Redesigning a minibinder against a RelE/StbE family toxin

The target is a type II toxin-antitoxin mRNA interferase from Eggerthellaceae, possibly one domain of it: MEPLPSFVRDVKRLLKRHADIAKLNTVVNLIAENTTASTKTLEQRHNMHVLKGPWKGHRECHVCNAGDWLLIWVVDHGVAYLERTGSHDELFR

The starting design is an 85-residue minibinder: NSKEKKMVMKILRRVMKKLDVDEEEYKEAERIANSMLDILFEDDDDDDDDEDEDEEEEPRYVKRIAEFTTGFLENLVKYLRKKKQ

In silico complex, binder last:
């Protein structure tokens, strides 16, 4: 599991904005667990899906059920690369 | 800031000791922690970094960094231990 510099810069912005960062760590834990149960939780509670267009093949989920807080990552050779986190406008503008 | 980074790294090393990490786990966790903290404590020219007396917000920001990175490293150690199976 690898946090990319872009992900960490997004986290920096969230920490300065007083976002509930414990919720982000909960989602990261589900990604790290990588079980059938944790994947199902990501799909059912966090709206995980595979992106299309410029991000084709990358995964997205919602950190919270309410609000606009996304996490984007990709799995390559069994390693989860955490890429971006933030609002839809910040990530896709 | 190097001073706040060193303080958070000390906290994270204590977390790793509590988790009883082996040498490989420690090395990987320390590499990732340093990489994250370098960015989190980086001076941001693009942010309104001249807004303030960071000292009043800095303790809260440093605490939040410590909280996030502690949780992240706990997740990372669990991940590394699963990969060994």

The target's site is largely helical, with nonpolar residues such as Phe7, Val8, Val11, Leu15, Ile21 and Val28 bordered by charged ones, including Lys12, Lys16, Arg17 and Glu33. Its N-terminus and a few strand residues complete the surface. The binder meets it mainly with helices 2 and 3, which are joined by a long acidic loop. Every structure and outcome here is computed, so statements about binding are predictions with no measured affinities behind them. Each variant is built on the best design so far and compared with it, and replacements always refer to the binder.

1. Asp50Asn removes a charge from the acidic loop, where Asp50 has no steady contact with the target. Predicted binding is unchanged. Asn50 finds no partner either, so there is apparently little to gain or lose in this pose. The starting design stays.

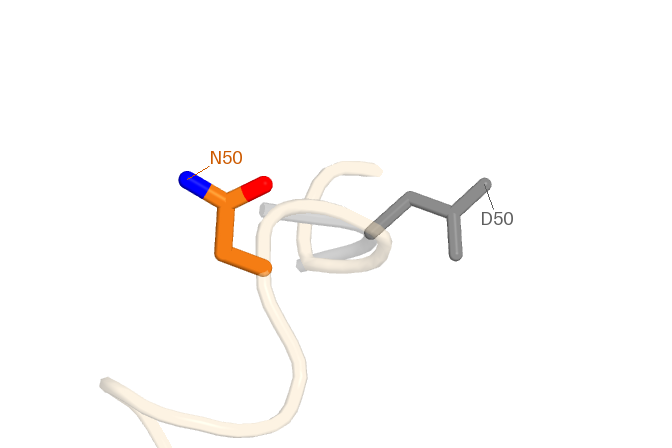
Asp50Asn, with the old binder laid onto the new pose and no target residue near enough to draw; close-ups show the old side chain in gray, the new one in orange and target residues in blue. Dashes in these pictures mark polar contacts in a single prediction; some don't hold up in repeat predictions, and the text doesn't count them.

2. Arg31Gln, Asp44Phe and Lys78Ser come together. Arg31 in helix 2 forms a salt bridge with target Glu2, Asp44 in the loop rests against target Lys12, and Lys78 in helix 3 only brushes target Asn29. The set is predicted to be harmless, but no better, and is not kept. Gln31 and Ser78 lose touch with the target and Phe44 just grazes Lys12, while binder Arg64 gains a hydrogen bond to the backbone of target Leu14. The Glu2 salt bridge looks dispensable, perhaps because water competes well for surface charges.

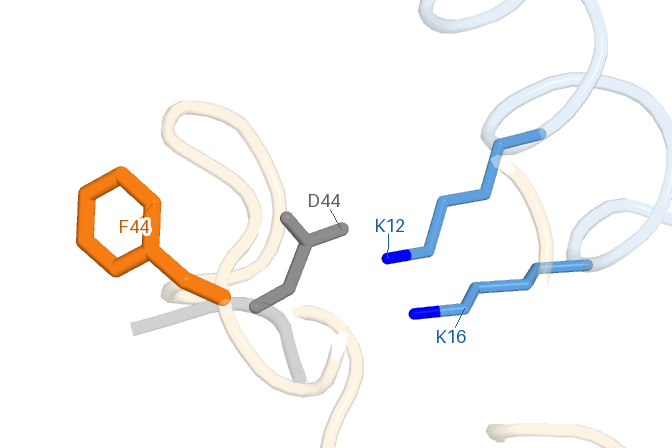
Asp44Phe, shown with target Lys12 and Lys16.

3. Asn1Ser, Asp46Gly and Ile65Val alter the N-terminus, the acidic loop and helix 3. Asn1 and Asp46 have no lasting target contacts, and Ile65 lightly touches target Leu15. This variant outperforms the starting design in silico and becomes the best design so far, with all three replacements carried forward. Ser1 and Gly46 remain out of contact, and Val65 touches Leu15 just as lightly. The contacts do not explain the gain, and no single replacement can take the credit.

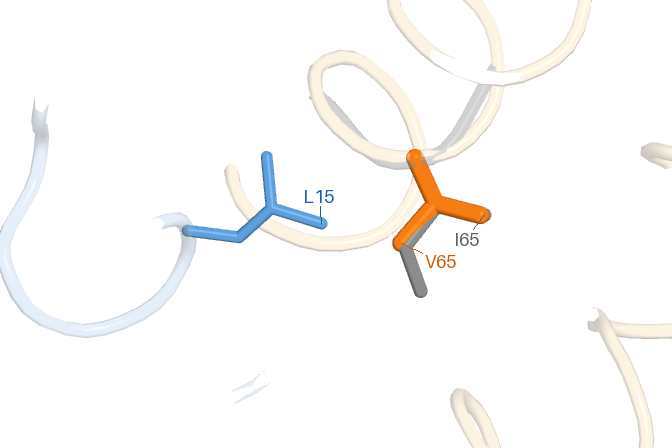
Ile65Val beside target Leu15.

4. Glu51Gly strips the side chain from a loop residue that does not engage the target. The variant is expected to bind about as well as before and is set aside. Gly51 makes no contact either, which suggests that this spot tolerates less charge and more flexibility.

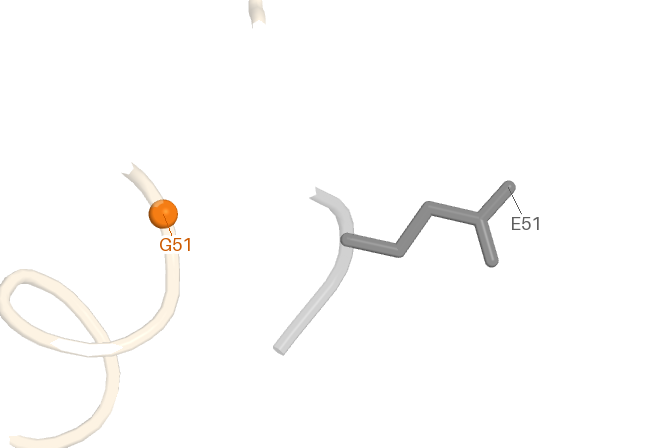
Glu51Gly, with the old binder laid onto the new pose and no target residue close enough to show.

5. Met36Ile, Phe68Tyr and Asn75Val all fall in the interface. Met36 in helix 2 lies against target Pro3 and Val8. In helix 3, Phe68 sits among target Phe7, Val11, Ile21 and Asn25, with a backbone hydrogen bond to Asn25, and Asn75 bonds to the Asn25 backbone while resting on target Val28 and Asn29. The predicted net effect is neutral, so none is retained. Ile36 keeps the same partners, Tyr68 keeps all but Phe7, and Val75 keeps the packing without the hydrogen bond. Binder Leu40 now reaches target Leu15, but the salt bridge from binder Asp44 to target Lys16 goes, as does the bond from binder Tyr79 to the target Gly78 backbone. Preserving most of the nonpolar packing may be enough here.

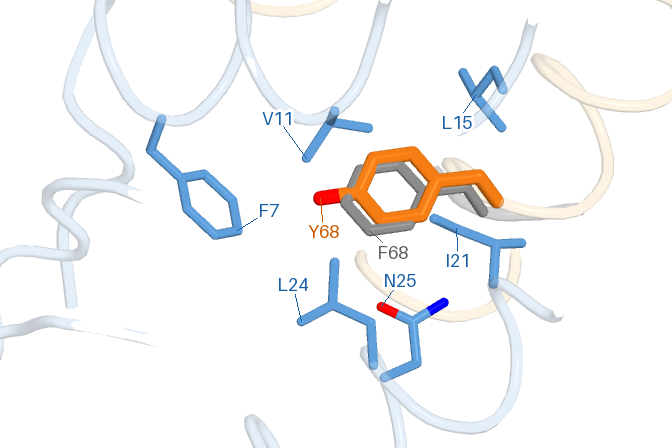
Phe68Tyr among target Phe7, Val11, Leu15, Ile21, Leu24 and Asn25.

6. Phe68Trp, on its own, enlarges the ring that lies against target Phe7, Val11, Ile21 and Asn25. In silico, it performs on a par with the best design so far. Trp68 keeps the old contacts and adds a hydrogen bond to Asn25, something its indole NH makes possible. The pocket seems to have room for a larger aromatic without rewarding it, and Phe68 stays.

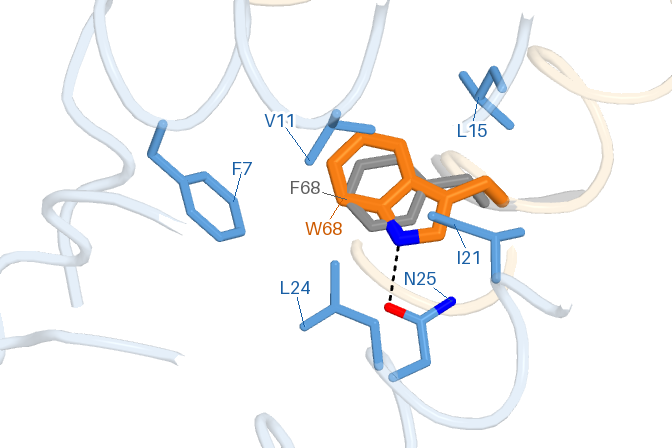
Phe68Trp with target Phe7, Val11, Leu15, Ile21, Leu24 and Asn25 around it.

7. Leu40Ala, Glu42Trp and Arg64Ser are next. Leu40 in helix 2 contacts target Val8 and Lys12, and Glu42 in the loop has a backbone hydrogen bond to Lys12. Arg64 in helix 3 bonds to the backbone of target Leu15 and Ala19 and lies along Leu15 and His18. Together they are predicted to be harmless, with no gain to carry forward. Ala40 and Ser64 keep only faint contact, Trp42 preserves the backbone bond, and binder Asp44 loses its salt bridges to target Lys12 and Lys16. Neighbors may compensate: binder Arg60 now packs against and bonds to target His18, and binder Tyr61 reaches Lys12.

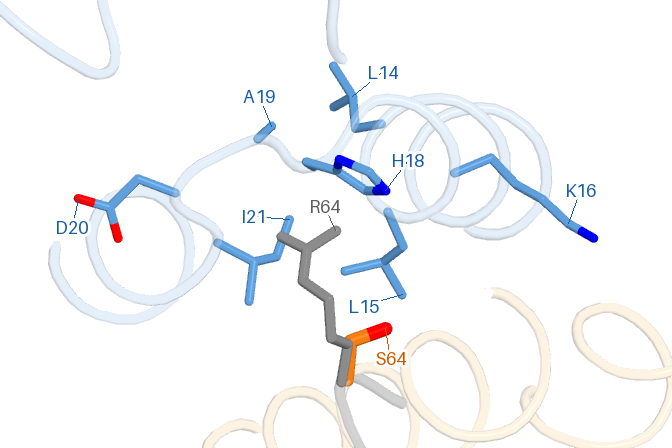
Arg64Ser near target Leu14, Leu15, Lys16, His18, Ala19, Asp20 and Ile21.

8. Lys78Leu replaces a helix 3 lysine that, in the best design so far, forms a hydrogen bond with target Asn29 and a salt bridge with target Glu33. The replacement is predicted to stabilize the complex, and this variant becomes the best design so far. Leu78 packs against target Ala32 and Glu33. Binder Asn75 picks up a hydrogen bond to Asn29, while binder Arg64 stops packing against target Leu15. Leucine suits a helix, and covering Ala32 and the aliphatic part of Glu33 is probably worth more than the polar contacts of a flexible lysine. The serine in variant 2 also removed the charge but offered no such packing, and that set brought no gain.

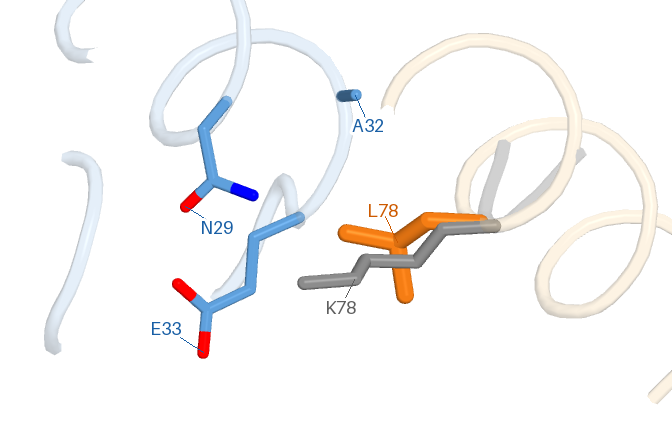
Lys78Leu facing target Asn29, Ala32 and Glu33.

9. Arg31Lys, Glu42Phe and Arg64Lys shorten two arginines and put a ring in the loop. Arg31 pairs with target Glu2, and Glu42 now only skims target Lys12. Arg64 bonds to the target Leu15 backbone and both bonds to and packs against target His18. Expected binding holds level, and the variant is dropped. Lys31 and Phe42 have no steady partners, and Lys64 hardly reaches Leu15. Lysine keeps arginine's charge without reproducing its contacts, but as in variants 2 and 7, those contacts appear to be optional.

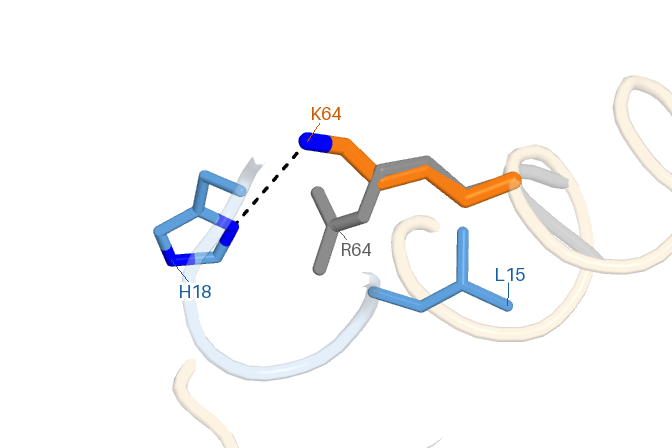
Arg64Lys alongside target Leu15 and His18.

10. Phe68Pro changes the helix 3 residue that nestles against target Phe7, Val11, Ile21 and Asn25. This variant is expected to be a far weaker binder and is discarded. Pro68 touches only Ile21. Binder Tyr61 also comes away from target Leu15 and Lys16, and binder Phe72 loses its backbone hydrogen bond to Asn25. Proline cannot fill the space of an aromatic ring and lacks the backbone NH that a helix relies on. It probably both empties the pocket and distorts the helix, though this variant cannot separate the two effects.

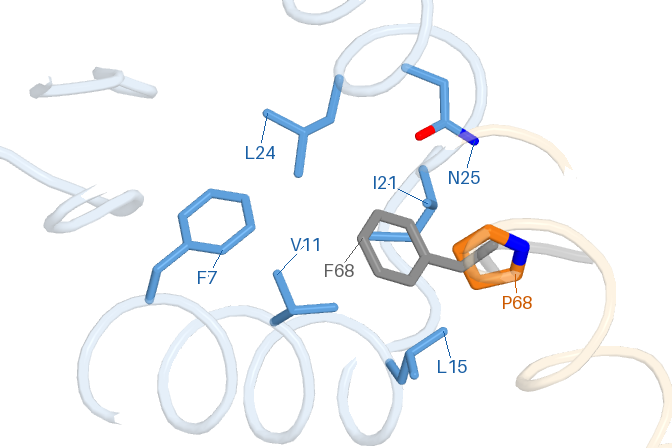
Phe68Pro, drawn with target Phe7, Val11, Leu15, Ile21, Leu24 and Asn25.

11. Lys27Glu in helix 2 comes with Glu42Asp and Asp54Asn in the loop. Of the old residues, only Glu42 touches the target, and just marginally, at Lys12. The combination is predicted to be neither helpful nor harmful and is not adopted. Glu27 and Asn54 stay clear of the target, while Asp42 makes a backbone hydrogen bond to Lys12. Binder Asp45 gains a salt bridge to the same lysine, and binder Arg64 regains target Leu15. Extra polar contacts from the loop seem to add little.

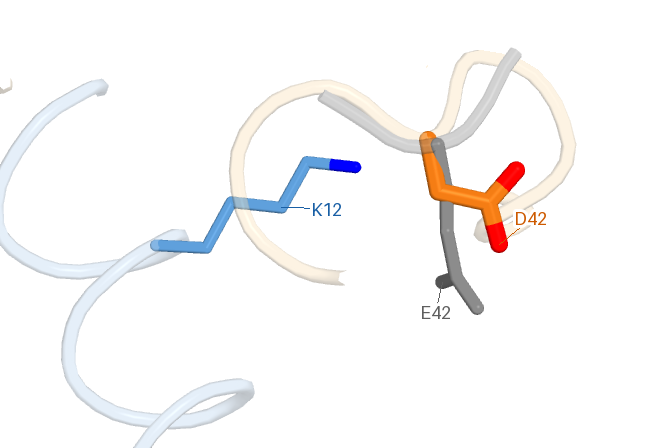
Glu42Asp next to target Lys12.

12. Asp45Ala trims a loop residue that has no stable target contact in the best design so far. The replacement is predicted to be harmless, and Asp45 is left in place. Ala45 is equally unengaged, consistent with the salt bridge in variant 11 being incidental.

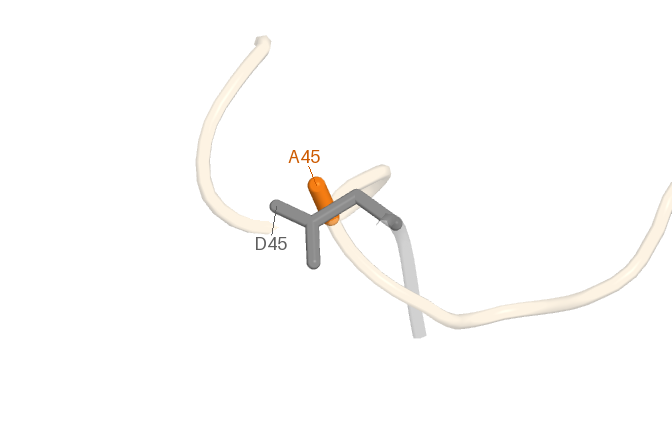
Asp45Ala, with no target residue within drawing range.

13. Arg31Lys returns, this time with Asp54Lys and Leu78Trp. Arg31 pairs with target Glu2, Asp54 has no partner, and Leu78 covers target Ala32 and Glu33. The variant underperforms in silico and is not kept. Neither new lysine holds a target contact, and Trp78 has the same partners as leucine. Binder Arg64 gains contacts with target Leu14 and Leu15, and binder Phe68 with target Leu24, yet these bring no net benefit. Since Arg31Lys was tolerated in variant 9, suspicion falls on the other two. Tryptophan may fit the small patch less well, or Lys54 may be unfavorable near a target rich in basic residues, but neither is tested alone.

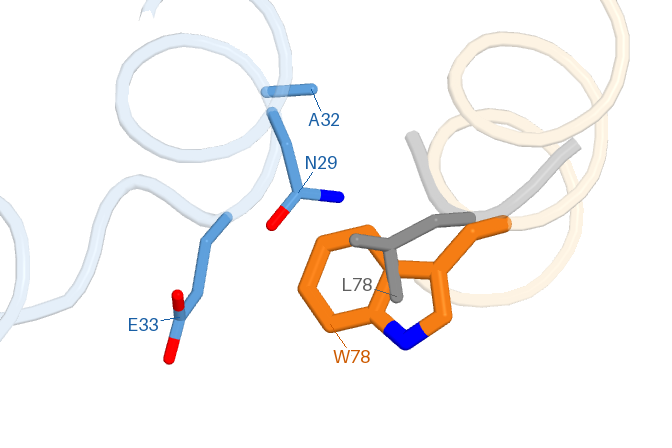
Leu78Trp opposite target Asn29, Ala32 and Glu33.

14. Asn34Ser changes a helix 2 residue with no regular target contact. Predicted binding stays essentially the same, so the best design so far stands. Ser34 is also out of contact, and one small polar side chain apparently serves as well as another.

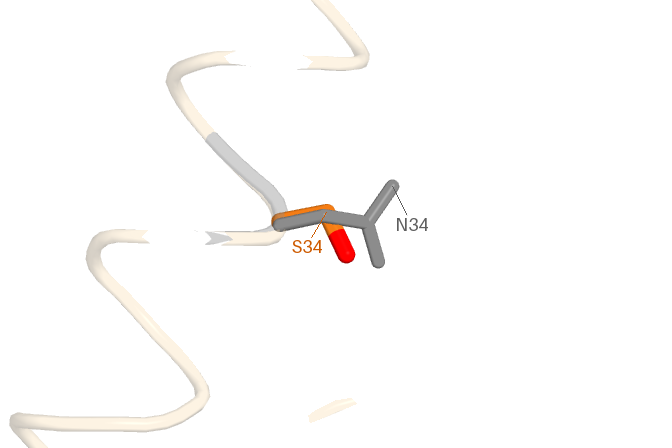
Asn34Ser, where no target residue lies close enough to appear.

15. Ser2Glu adds a negative charge at the start of helix 1, where Ser2 does not engage the target. It is predicted to be harmful and is left behind. The new glutamate makes no contact either, but binder Tyr79 loses its hydrogen bond to the backbone of target Met1. The effect is presumably indirect. Serine often caps the start of a helix, so its loss could unsettle the binder, although the contacts do not establish that.

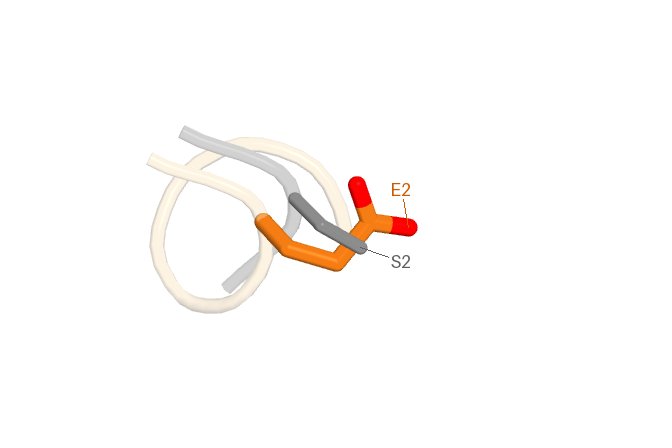
Ser2Glu, with no target residue near enough to be drawn.

16. Met16Ile in helix 1 is combined with Asp50Asn and Asp52Pro in the loop. Met16 and Asp52 have no steady target contacts, while Asp50 now forms a salt bridge with target Arg17. The set is predicted to destabilize the complex and is rejected. None of the new residues engages the target, so that salt bridge is gone, and the bond from binder Tyr79 to target Met1 disappears too. Binder Arg64 and Phe68 do gain packing against target Leu15 and Leu24, respectively. Asp50Asn was neutral in variant 1, when it had no salt bridge to lose. It may cost more now, but a stiffer loop or a beta-branched residue in helix 1 could equally be responsible.

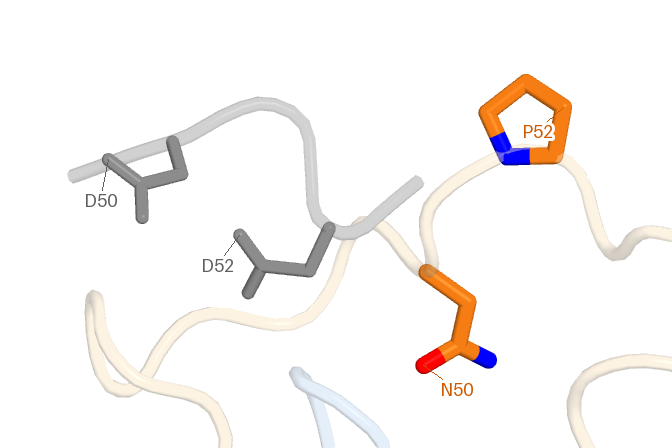
Asp50Asn and Asp52Pro, with the old binder laid onto the new pose and no target residue in range.

17. Ser2Glu, Met16Ile and Asp54Asn bring together two helix 1 replacements and one in the loop, all at positions without steady target contact. The result is expected to be a much weaker binder and is not carried forward. The new residues also stay off the target. Binder Tyr79 trades its bond to the target Met1 backbone for one to the target Ala80 backbone, and binder Phe68 adds target Leu24. Ser2Glu was predicted to be harmful alone, and Asp54Asn was tolerated in variant 11. Met16Ile, shared with variant 16, may therefore deepen the loss, perhaps by disturbing how helix 1 supports the fold.

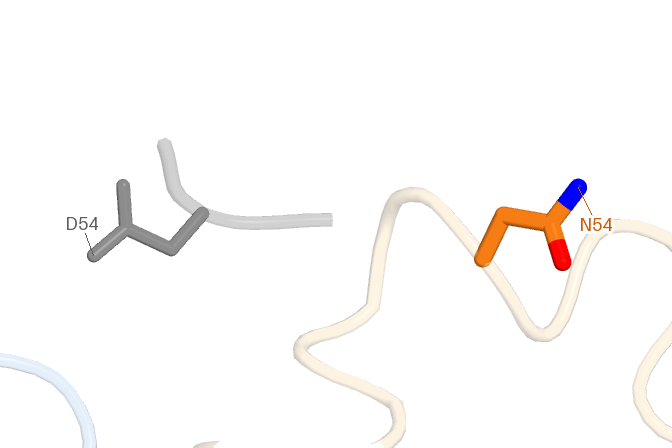
Asp54Asn, with the old binder laid onto the new pose and no target residue nearby to draw.

18. Ile32Thr in helix 2 comes with Thr69Ser and Lys83Ala in helix 3. Ile32 rests on target Pro3, Thr69 has no target partner, and Lys83 grazes target Gly78 and Val79. In silico, the variant ties with the best design so far and does not replace it. Thr32 still packs against Pro3, probably helped by its similar branched shape, while Ser69 and Ala83 make no steady contact. Binder Arg64 regains target Leu15, and binder Tyr79 adds a bond to the target Ala80 backbone, with no evident payoff.

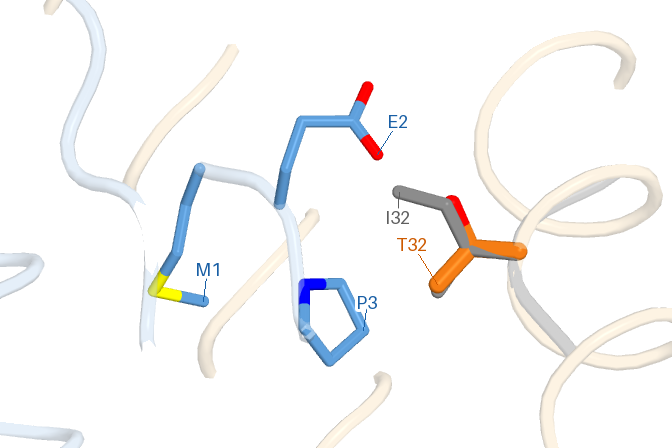
Ile32Thr by target Met1, Glu2 and Pro3.

The best design overall is variant 8, which carries Asn1Ser, Asp46Gly, Ile65Val and Lys78Leu. It outperforms the starting design in silico, and its interface is predicted with confidence.

Its sequence is: SSKEKKMVMKILRRVMKKLDVDEEEYKEAERIANSMLDILFEDDDGDDDDEDEDEEEEPRYVKRVAEFTTGFLENLVLYLRKKKQ

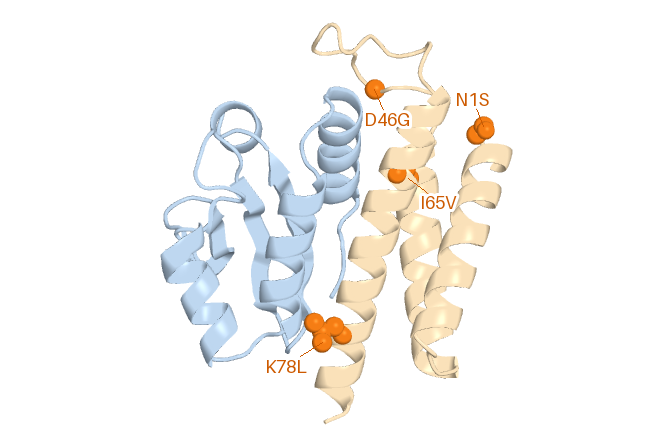
The whole final complex, with the target in pale blue, the binder in pale orange and the side chains that differ from the start as orange spheres.

For this target, the predictions favor an intact helix 3 with a largely nonpolar face. Binder position 68 suits an aromatic ring against target Phe7, Val11, Ile21 and Asn25, with phenylalanine and tryptophan about equal and tyrosine tolerated in combination. At position 78, leucine over target Ala32 and Glu33 is preferred to lysine and gives the only gain traceable to one replacement. Binder Tyr61 lies on target Leu15 and Lys16, while binder Phe72, Leu76 and Tyr79 gather around target Met1. These four are never replaced, so the case for keeping them rests on their contacts. Helix 2 adds packing along target Pro3, Pro5 and Val8 through positions 32, 36, 39 and 40, with some latitude in side chain at 32, 36 and 40.

The predictions put less weight on the polar contacts of binder Arg31, Glu42 and Arg64, and much of the acidic loop accepts change, though Asp50 may be worth keeping where it reaches target Arg17. They argue against proline at position 68 and glutamate at position 2. More tentatively, since these appear only in combinations, they disfavor isoleucine at 16, proline at 52, lysine at 54 and tryptophan at 78. Helix 1 deserves care even where it does not touch the target, and the bond from binder Tyr79 to target Met1 is worth watching, since it vanishes in variants 15, 16 and 17, all predicted to bind more weakly.